# A nanobody against a Haliscomenobacter response regulator

The binder covers a helix face and a neighboring loop on this response regulator transcription factor from Haliscomenobacter. The helix offers a hydrophobic strip flanked by charged side chains, while the loop adds proline, phenylalanine and lysines.

Target: MKILICESEEVLLAAIEFRLRKQGFAVAFCKKKASVEEHVLKEDPDLVLIDLDMGKQSGLEIVRLVQQLQGPKAKTLLLADPDEEEKIVEGFAIGINDFLSKPFKPAELILRVRRILGK

Starting nanobody: QVQLQESGGGLVQAGGSLRLTCALSERFSDSYMVGWFRQPPGKEREFVASLFLEDDRPHYTDSVKGRFTISRDNAENTLYLQMNSLKTEDTAVYYCAAIDIDYLGFSEDLDYWGQGTQVTVSS

This is the structural model for those sequences.
């Protein structure tokens, strides 16, 4: 199972990568919105984890792009701040599988990833 | 008391090399990463490089990949940053840090920072 992490904040990216690799997932990462298409096509990930704040609130645009590139098999998990409820609701309307509020514990991340992937 | 003490900063010409050292007063649990951050003049502090204590896996910001190497000496409880091919944009105050990645964003009191060492790269 391969996870693509779309996150521009380096410490958060490193922490997420570390914990997912410990669970046996293959991990790739994309730090810029402009690189998302290249990484999705190259990696063909089973799940894309997307920070809403990436590229100045570009996270919903990234969700739409992932769905366009991967079609019905696309699986997405959105990271958001607690005060972004309207954008989270929009994310579900466009088809995200779940969301995770920042800050979060590693166990919360792992639980949601496993549930989305059926593990 | 937890203390992180940086040394090895200074003035160096572009293209040169410098090695930073961070003495750690305590050993941190495996949920920590130890690493280097920098604050360029007039800018926010930014990530440079880290090691996860559980497996010593390094992570680098893109602008330093291939030029900087992070390492540690476990017997001496010391963290290093080898900086090669230095550029004027590497000019910053460099900080050593230990951060509990299981509590990221929940408690800043579990993060430990050194006082910083100045690196100045002249053209």
């Amino acid at each position: 199972m391969k996870i693509l992490i779309c996150e521009s904040e380096e410490v958060l990216l490193a922490a997420i990568e570390f914990r997912l690799r410990k669970q046996g997932f293959a991990v790739a990462f994309c730090k810029k919105k402009a690189s998302v298409e290249e990484h999705v096509l190259k990696e063909d990930p089973d799940l894309v984890l997307i920070d809403l704040d990436m590229g100045k609130q570009s996270g919903l645009e990234i969700v739409r792009l992932v769905q366009q590139l991967q079609g019905p098999k696309a699986k997405t998990l959105l990271l958001a701040d607690p005060d972004e409820e309207e954008k989270i609701v929009e994310g579900f309307a466009i088809g995200i599988n779940d969301f995770l509020s920042k800050p979060f514990k590693p166990a919360e991340l792992i639980l949601r990833v496993r549930r989305i992937l059926g593990k | 008391q937890v203390q992180l003490q940086e040394s090895g900063g200074g003035l160096v010409q572009a293209g040169g090399s410098l090695r930073l050292t961070c003495a750690l007063s305590e050993r941190f649990s495996d949920s920590y990463m130890v690493g280097w951050f920098r604050q360029p003049p007039g800018k926010e502090r930014e990530f440079v490089a880290s090691l996860f204590l559980e497996d010593d896996r390094p992570h680098y910001t893109d602008s330093v990949k291939g030029r900087f190497t992070i390492s540690r000496d476990n017997a001496e409880n010391t963290l290093y940053l080898q900086m090669n091919s230095l550029k004027t944009e590497d000019t910053a105050v460099y900080y050593c840090a230990a951060i509990d990645i299981d509590y990221l964003g929940f408690s800043e009191d579990l993060d430990y920072w050194g006082q910083g060492t100045q690196v100045t790269v002249s053209s």

Numbering is sequential along each chain, with no antibody scheme. Initially, the binder's CDR2 lies around target Phe18, CDR3 spans the helix and the target's Pro103 to Pro106 stretch, and the framework reaches target Glu10, Val11 and Lys31.

Every structure and binding verdict here comes from computation rather than experiment. Each variant is built on and compared with the reference, meaning the best design so far, and its changes carry forward only if it replaces that reference.

## CDR2 and CDR3 along the helix and loop

Modeling suggests that with R57F+I101L the binder loses affinity. Binder Arg57 forms a salt bridge with target Glu17 and rests against Arg21, whereas Phe57 finds no lasting partner. Binder Ile101 sits on target Ala15 and Phe18, but leucine only grazes the surface. The pose also shifts, and neither change can be blamed alone.

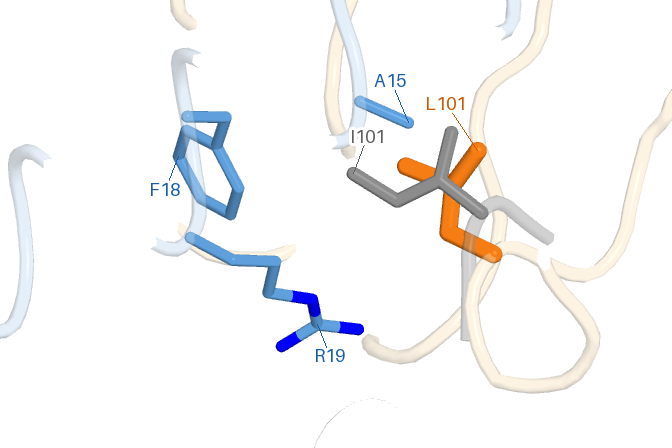
I101L near target Ala15, Phe18 and Arg19, with the old side chain gray, the new one orange and target residues blue. These views use one predicted model apiece and draw its polar contacts as dashes; the text goes by what most predictions agree on, which may be fewer bonds.

Carrying E54W+R57H+F106W, the binder is predicted to bind less well than the reference. Its Trp54 still lies against target Phe18 and Lys22 but cannot keep glutamate's salt bridge to that lysine. Binder His57 disengages, and Trp106 merely brushes target Pro103, where phenylalanine covers Pro103 through Lys105.

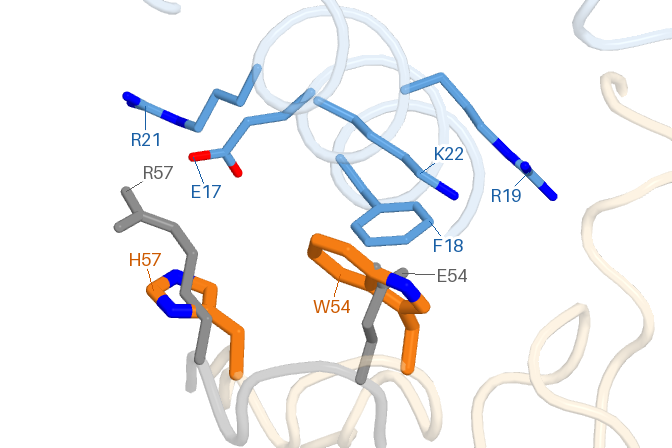
E54W+R57H beside target Glu17, Phe18, Arg21 and Lys22.

When R57G+Y103F+F106R is modeled, the complex is destabilized. Binder Phe103 covers more of the target loop than tyrosine does, but Arg106 covers less, and Gly57 has no side chain to pair with target Glu17. In the shifted pose, binder Asp62 also loses its bridge to target Lys31.

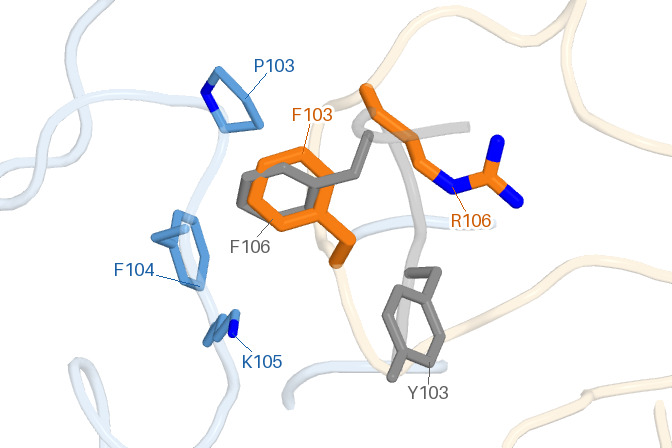
Y103F+F106R beside target Pro103, Phe104 and Lys105.

Variant D102S behaves as a weaker binder in the model. Binder Asp102 pairs with target Arg19 and leans on Pro106, while neutral serine only skims Lys105 and Pro106. The bridge from binder Arg57 to target Glu17 also disappears, so lost charge pairing is a plausible cause.

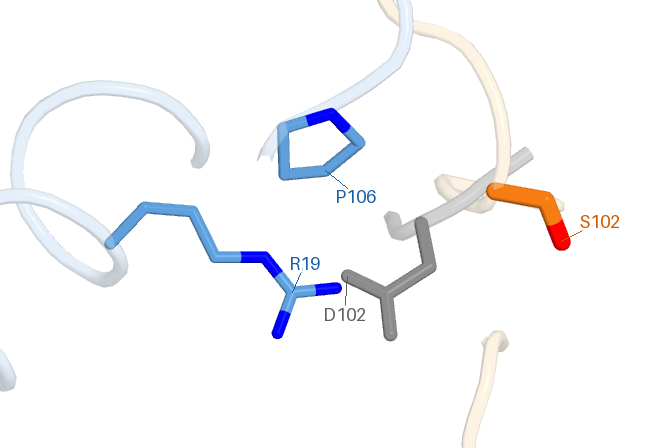
D102S with target Arg19 and Pro106.

## Around binder positions 101 and 105

Modeling suggests a large loss of affinity with S31N+H59L+G105S. In the reference, binder His59 hydrogen-bonds to target Glu10 and touches Ala14, while binder Ser31 and Gly105 make only glancing contact. Leucine cannot form that bond, but the variant has no reliable pose in which to check this explanation.

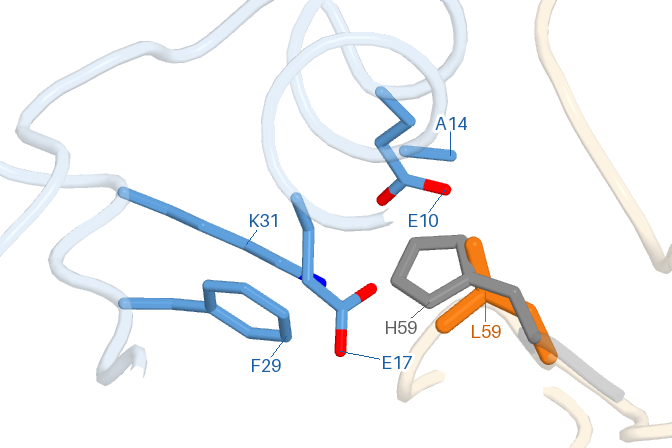
H59L with target Glu10, Ala14 and Glu17.

With G105S alone, predicted binding falls below the reference. The serine settles against target Pro103, yet binder Asp102 leaves target Pro106 and binder Leu104 leaves target Val11. Glycine's small size or backbone freedom may help its neighbors seat themselves.

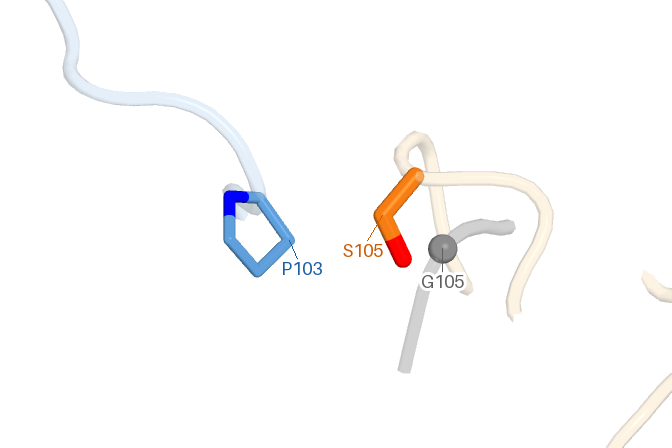
G105S next to target Pro103.

Modeling R57V+Y103W+G105P gives a less stable complex. Binder Trp103 and Pro105 both broaden contact with the target loop. However, Val57 gives up the bridge to target Glu17, and binder Phe106 comes off target Pro103, so the added packing apparently fails to cover the losses.

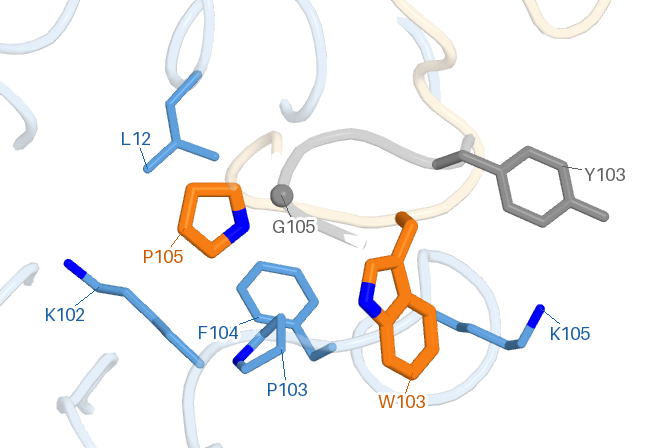
Y103W+G105P near target Leu12 and Lys102 through Lys105.

Variant S31N+I101D is predicted to be a severely compromised binder. No dependable pose emerges, so its contacts are unknown. One likely problem is placing a charge where isoleucine covers target Ala15 and Phe18, since burying a carboxylate is costly, although S31N may contribute.

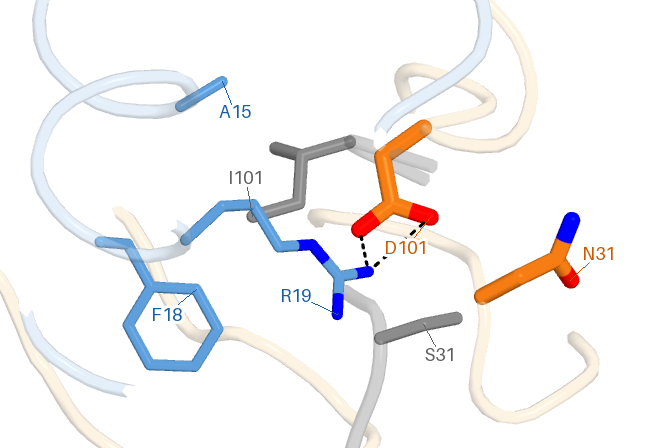
S31N+I101D with target Ala15, Phe18 and Arg19.

With I101L by itself, modeling points to lower affinity. Leucine keeps target Ala15 but misses Phe18, and binder Asp102 slips off target Pro106. The two side chains are isomers, which suggests that the position of the branch matters in this setting.

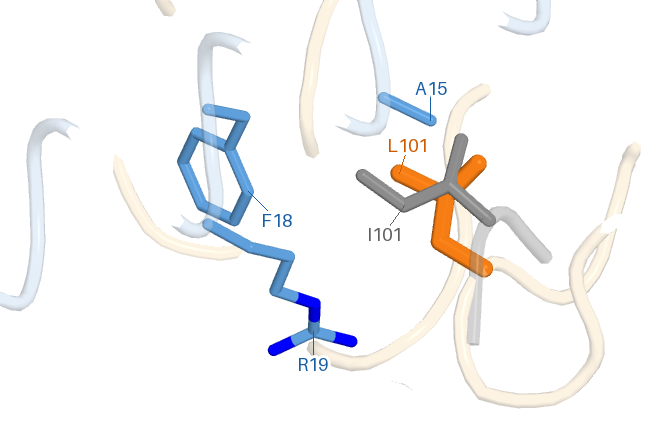
I101L beside target Ala15, Phe18 and Arg19.

## Binder Asp55 and the CDR3 tip

Carrying D55E+D102V+Y103R, the binder is expected to bind far more weakly than the reference. Its Glu55 reaches target Phe18, but Val102 forfeits the bridge to target Arg19. Binder Arg103 loses tyrosine's hold on target Lys105, perhaps through charge repulsion, and binder Leu104 moves from target Val11 and Leu12 toward the loop.

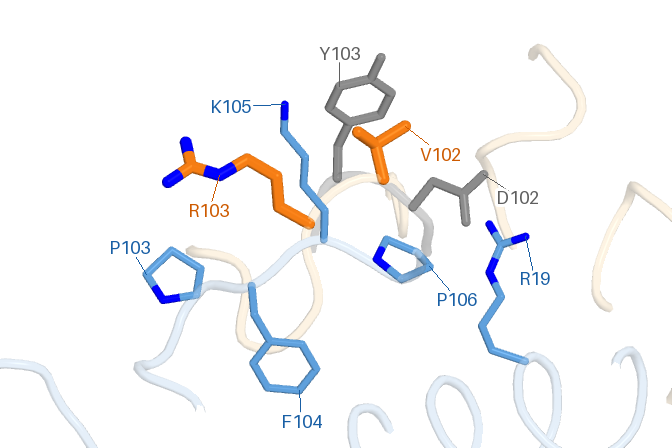
D102V+Y103R with target Arg19 and Pro103 through Pro106.

When D55K+L104R+F106Y is modeled, the complex is strongly destabilized. The binder cannot be placed with confidence, so any explanation is tentative. Arginine replaces a leucine resting on hydrophobic target Val11 and Leu12, and lysine brings positive charge near target Arg21; either could be unfavorable.

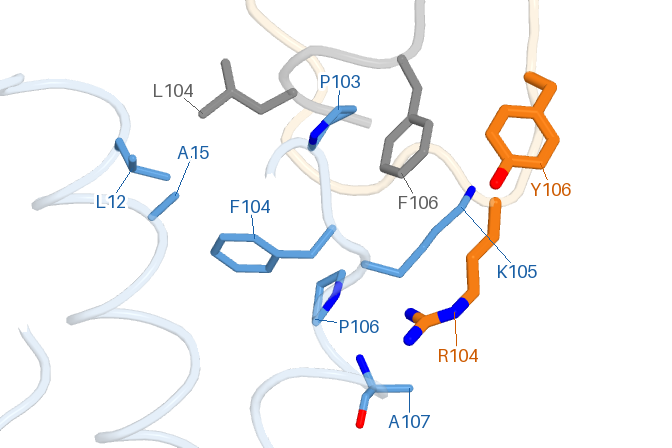
L104R+F106Y, overlaid on the reference pose, near target Leu12, Ala15 and Pro103 through Pro106.

## The target's Phe18 patch and the CDR3 backbone

Variant F52I behaves as an improved binder in the model and becomes the reference. Binder Phe52 touches target Ala14 and Phe18, while isoleucine keeps only Phe18. Elsewhere, binder Phe47 gains target Val11, binder Asp55 gains target Phe18, and binder Tyr60 makes a backbone hydrogen bond to target Lys31. The smaller side chain may let these neighbors settle, although binder Thr61 loses its bond to target Glu10.

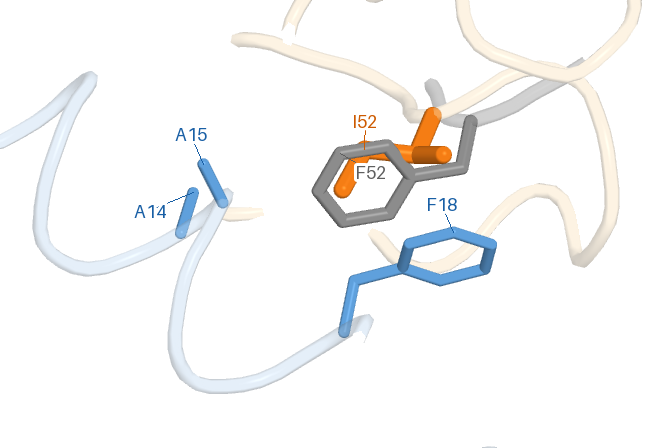
F52I beside target Ala14, Ala15 and Phe18.

Modeling suggests that G105P costs a great deal of affinity. Proline presses on target Leu12 and Lys102, which glycine hardly reaches. As with serine, though, binder Asp102 and Leu104 lose target Pro106 and Val11 respectively, consistent with this position needing to stay small or flexible.

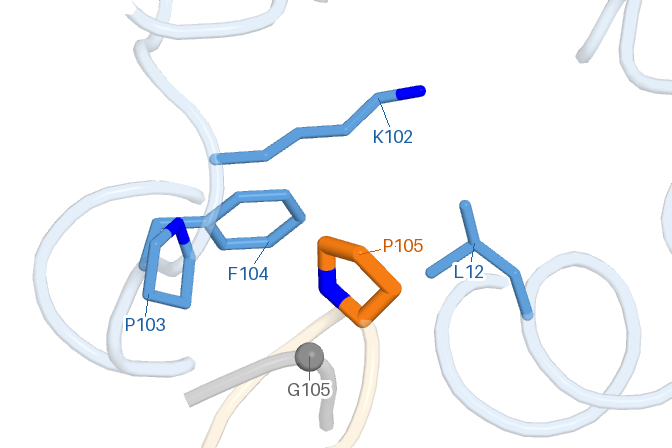
G105P near target Leu12, Lys102 and Pro103, with the old binder overlaid on the new pose.

Carrying R57F+I101L+D102S, the binder improves in predicted binding and becomes the reference. Its Phe57 now lies across target Glu17, Phe18 and Arg21, giving up a salt bridge but removing a positive charge beside Arg21. Binder Leu101 keeps only target Ala15. Ser102 drops the bridge to target Arg19, but binder Glu54 takes it over, and binder Asp55 pairs with target Lys22.

All three changes appear in weaker variants of the starting design. Their success here may depend on binder Ile52, on one another, or on both.

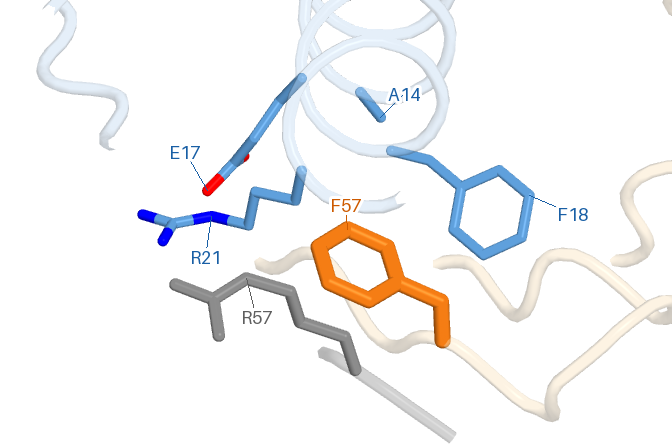
R57F with target Ala14, Glu17, Phe18 and Arg21.

## The margins of the interface

When P58L+L110P is modeled, the complex is stabilized, making this variant the reference. Neither position contacts the target consistently, before or after. Binder Phe37 even loses target Val11, and binder Phe57 loses target Arg21, so the contacts do not explain the gain.

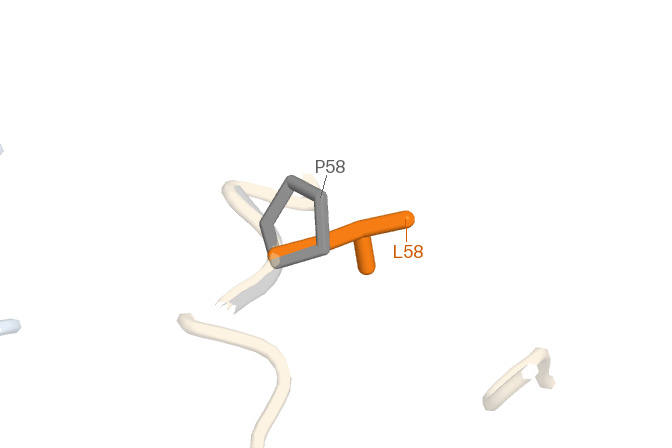
P58L, with no target residue close enough to draw.

Variant G105Q+F106L is predicted to be a poorer binder. Its Gln105 meets target Pro103, while Leu106 leaves that proline, phenylalanine's partner, for target Asp81 and Lys102. Losing the glycine, the aromatic ring or both could be responsible.

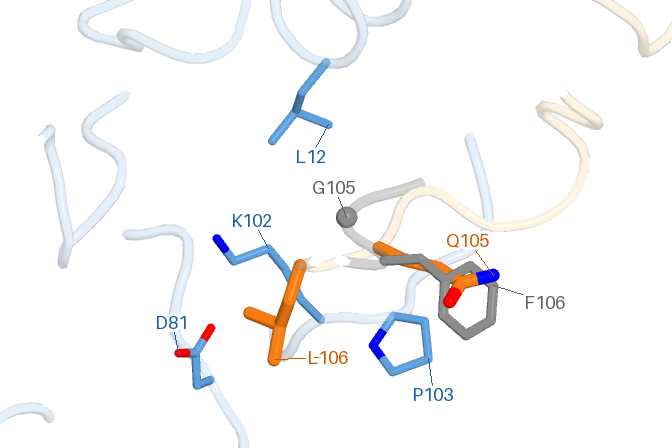
G105Q+F106L with target Leu12, Asp81, Lys102 and Pro103.

## The interface as a whole

The best design carries F52I+R57F+P58L+I101L+D102S+L110P. It is predicted to bind far better than the start, with a confidently modeled interface.

Final nanobody: QVQLQESGGGLVQAGGSLRLTCALSERFSDSYMVGWFRQPPGKEREFVASLILEDDFLHYTDSVKGRFTISRDNAENTLYLQMNSLKTEDTAVYYCAAIDLSYLGFSEDPDYWGQGTQVTVSS

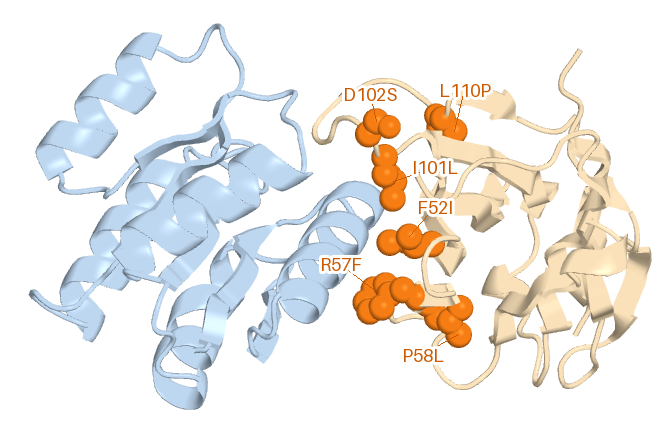
The final complex, with the target pale blue, the binder pale orange and changed side chains as orange spheres.

The predictions favor a hydrophobic center with polar partners around it. Binder Ile52 and Phe57 cover target Phe18, binder Leu101 and Leu104 cover target Ala15, and binder Met33, Phe47 and Ile99 surround target Val11. At the rim, acidic binder residues 54 and 55 serve target Arg19 and Lys22, binder His59 and Thr61 hydrogen-bond to target Glu10, and binder Asp62 pairs with target Lys31.

Along the loop, the models favor keeping the binder's Tyr103, Leu104, Gly105 and Phe106. The two rings rest on target Lys105 and Pro103, and the leucine's backbone hydrogen-bonds to that of target Phe104.

They disfavor replacing binder Gly105 or leaving target Arg19 without an acidic partner. Charges at binder positions 101, 103, 104 and 106 also look risky, although they appear only alongside other changes. Choices at binder positions 57, 101 and 102 are best judged together with position 52, because their predicted value depends on the surrounding sequence.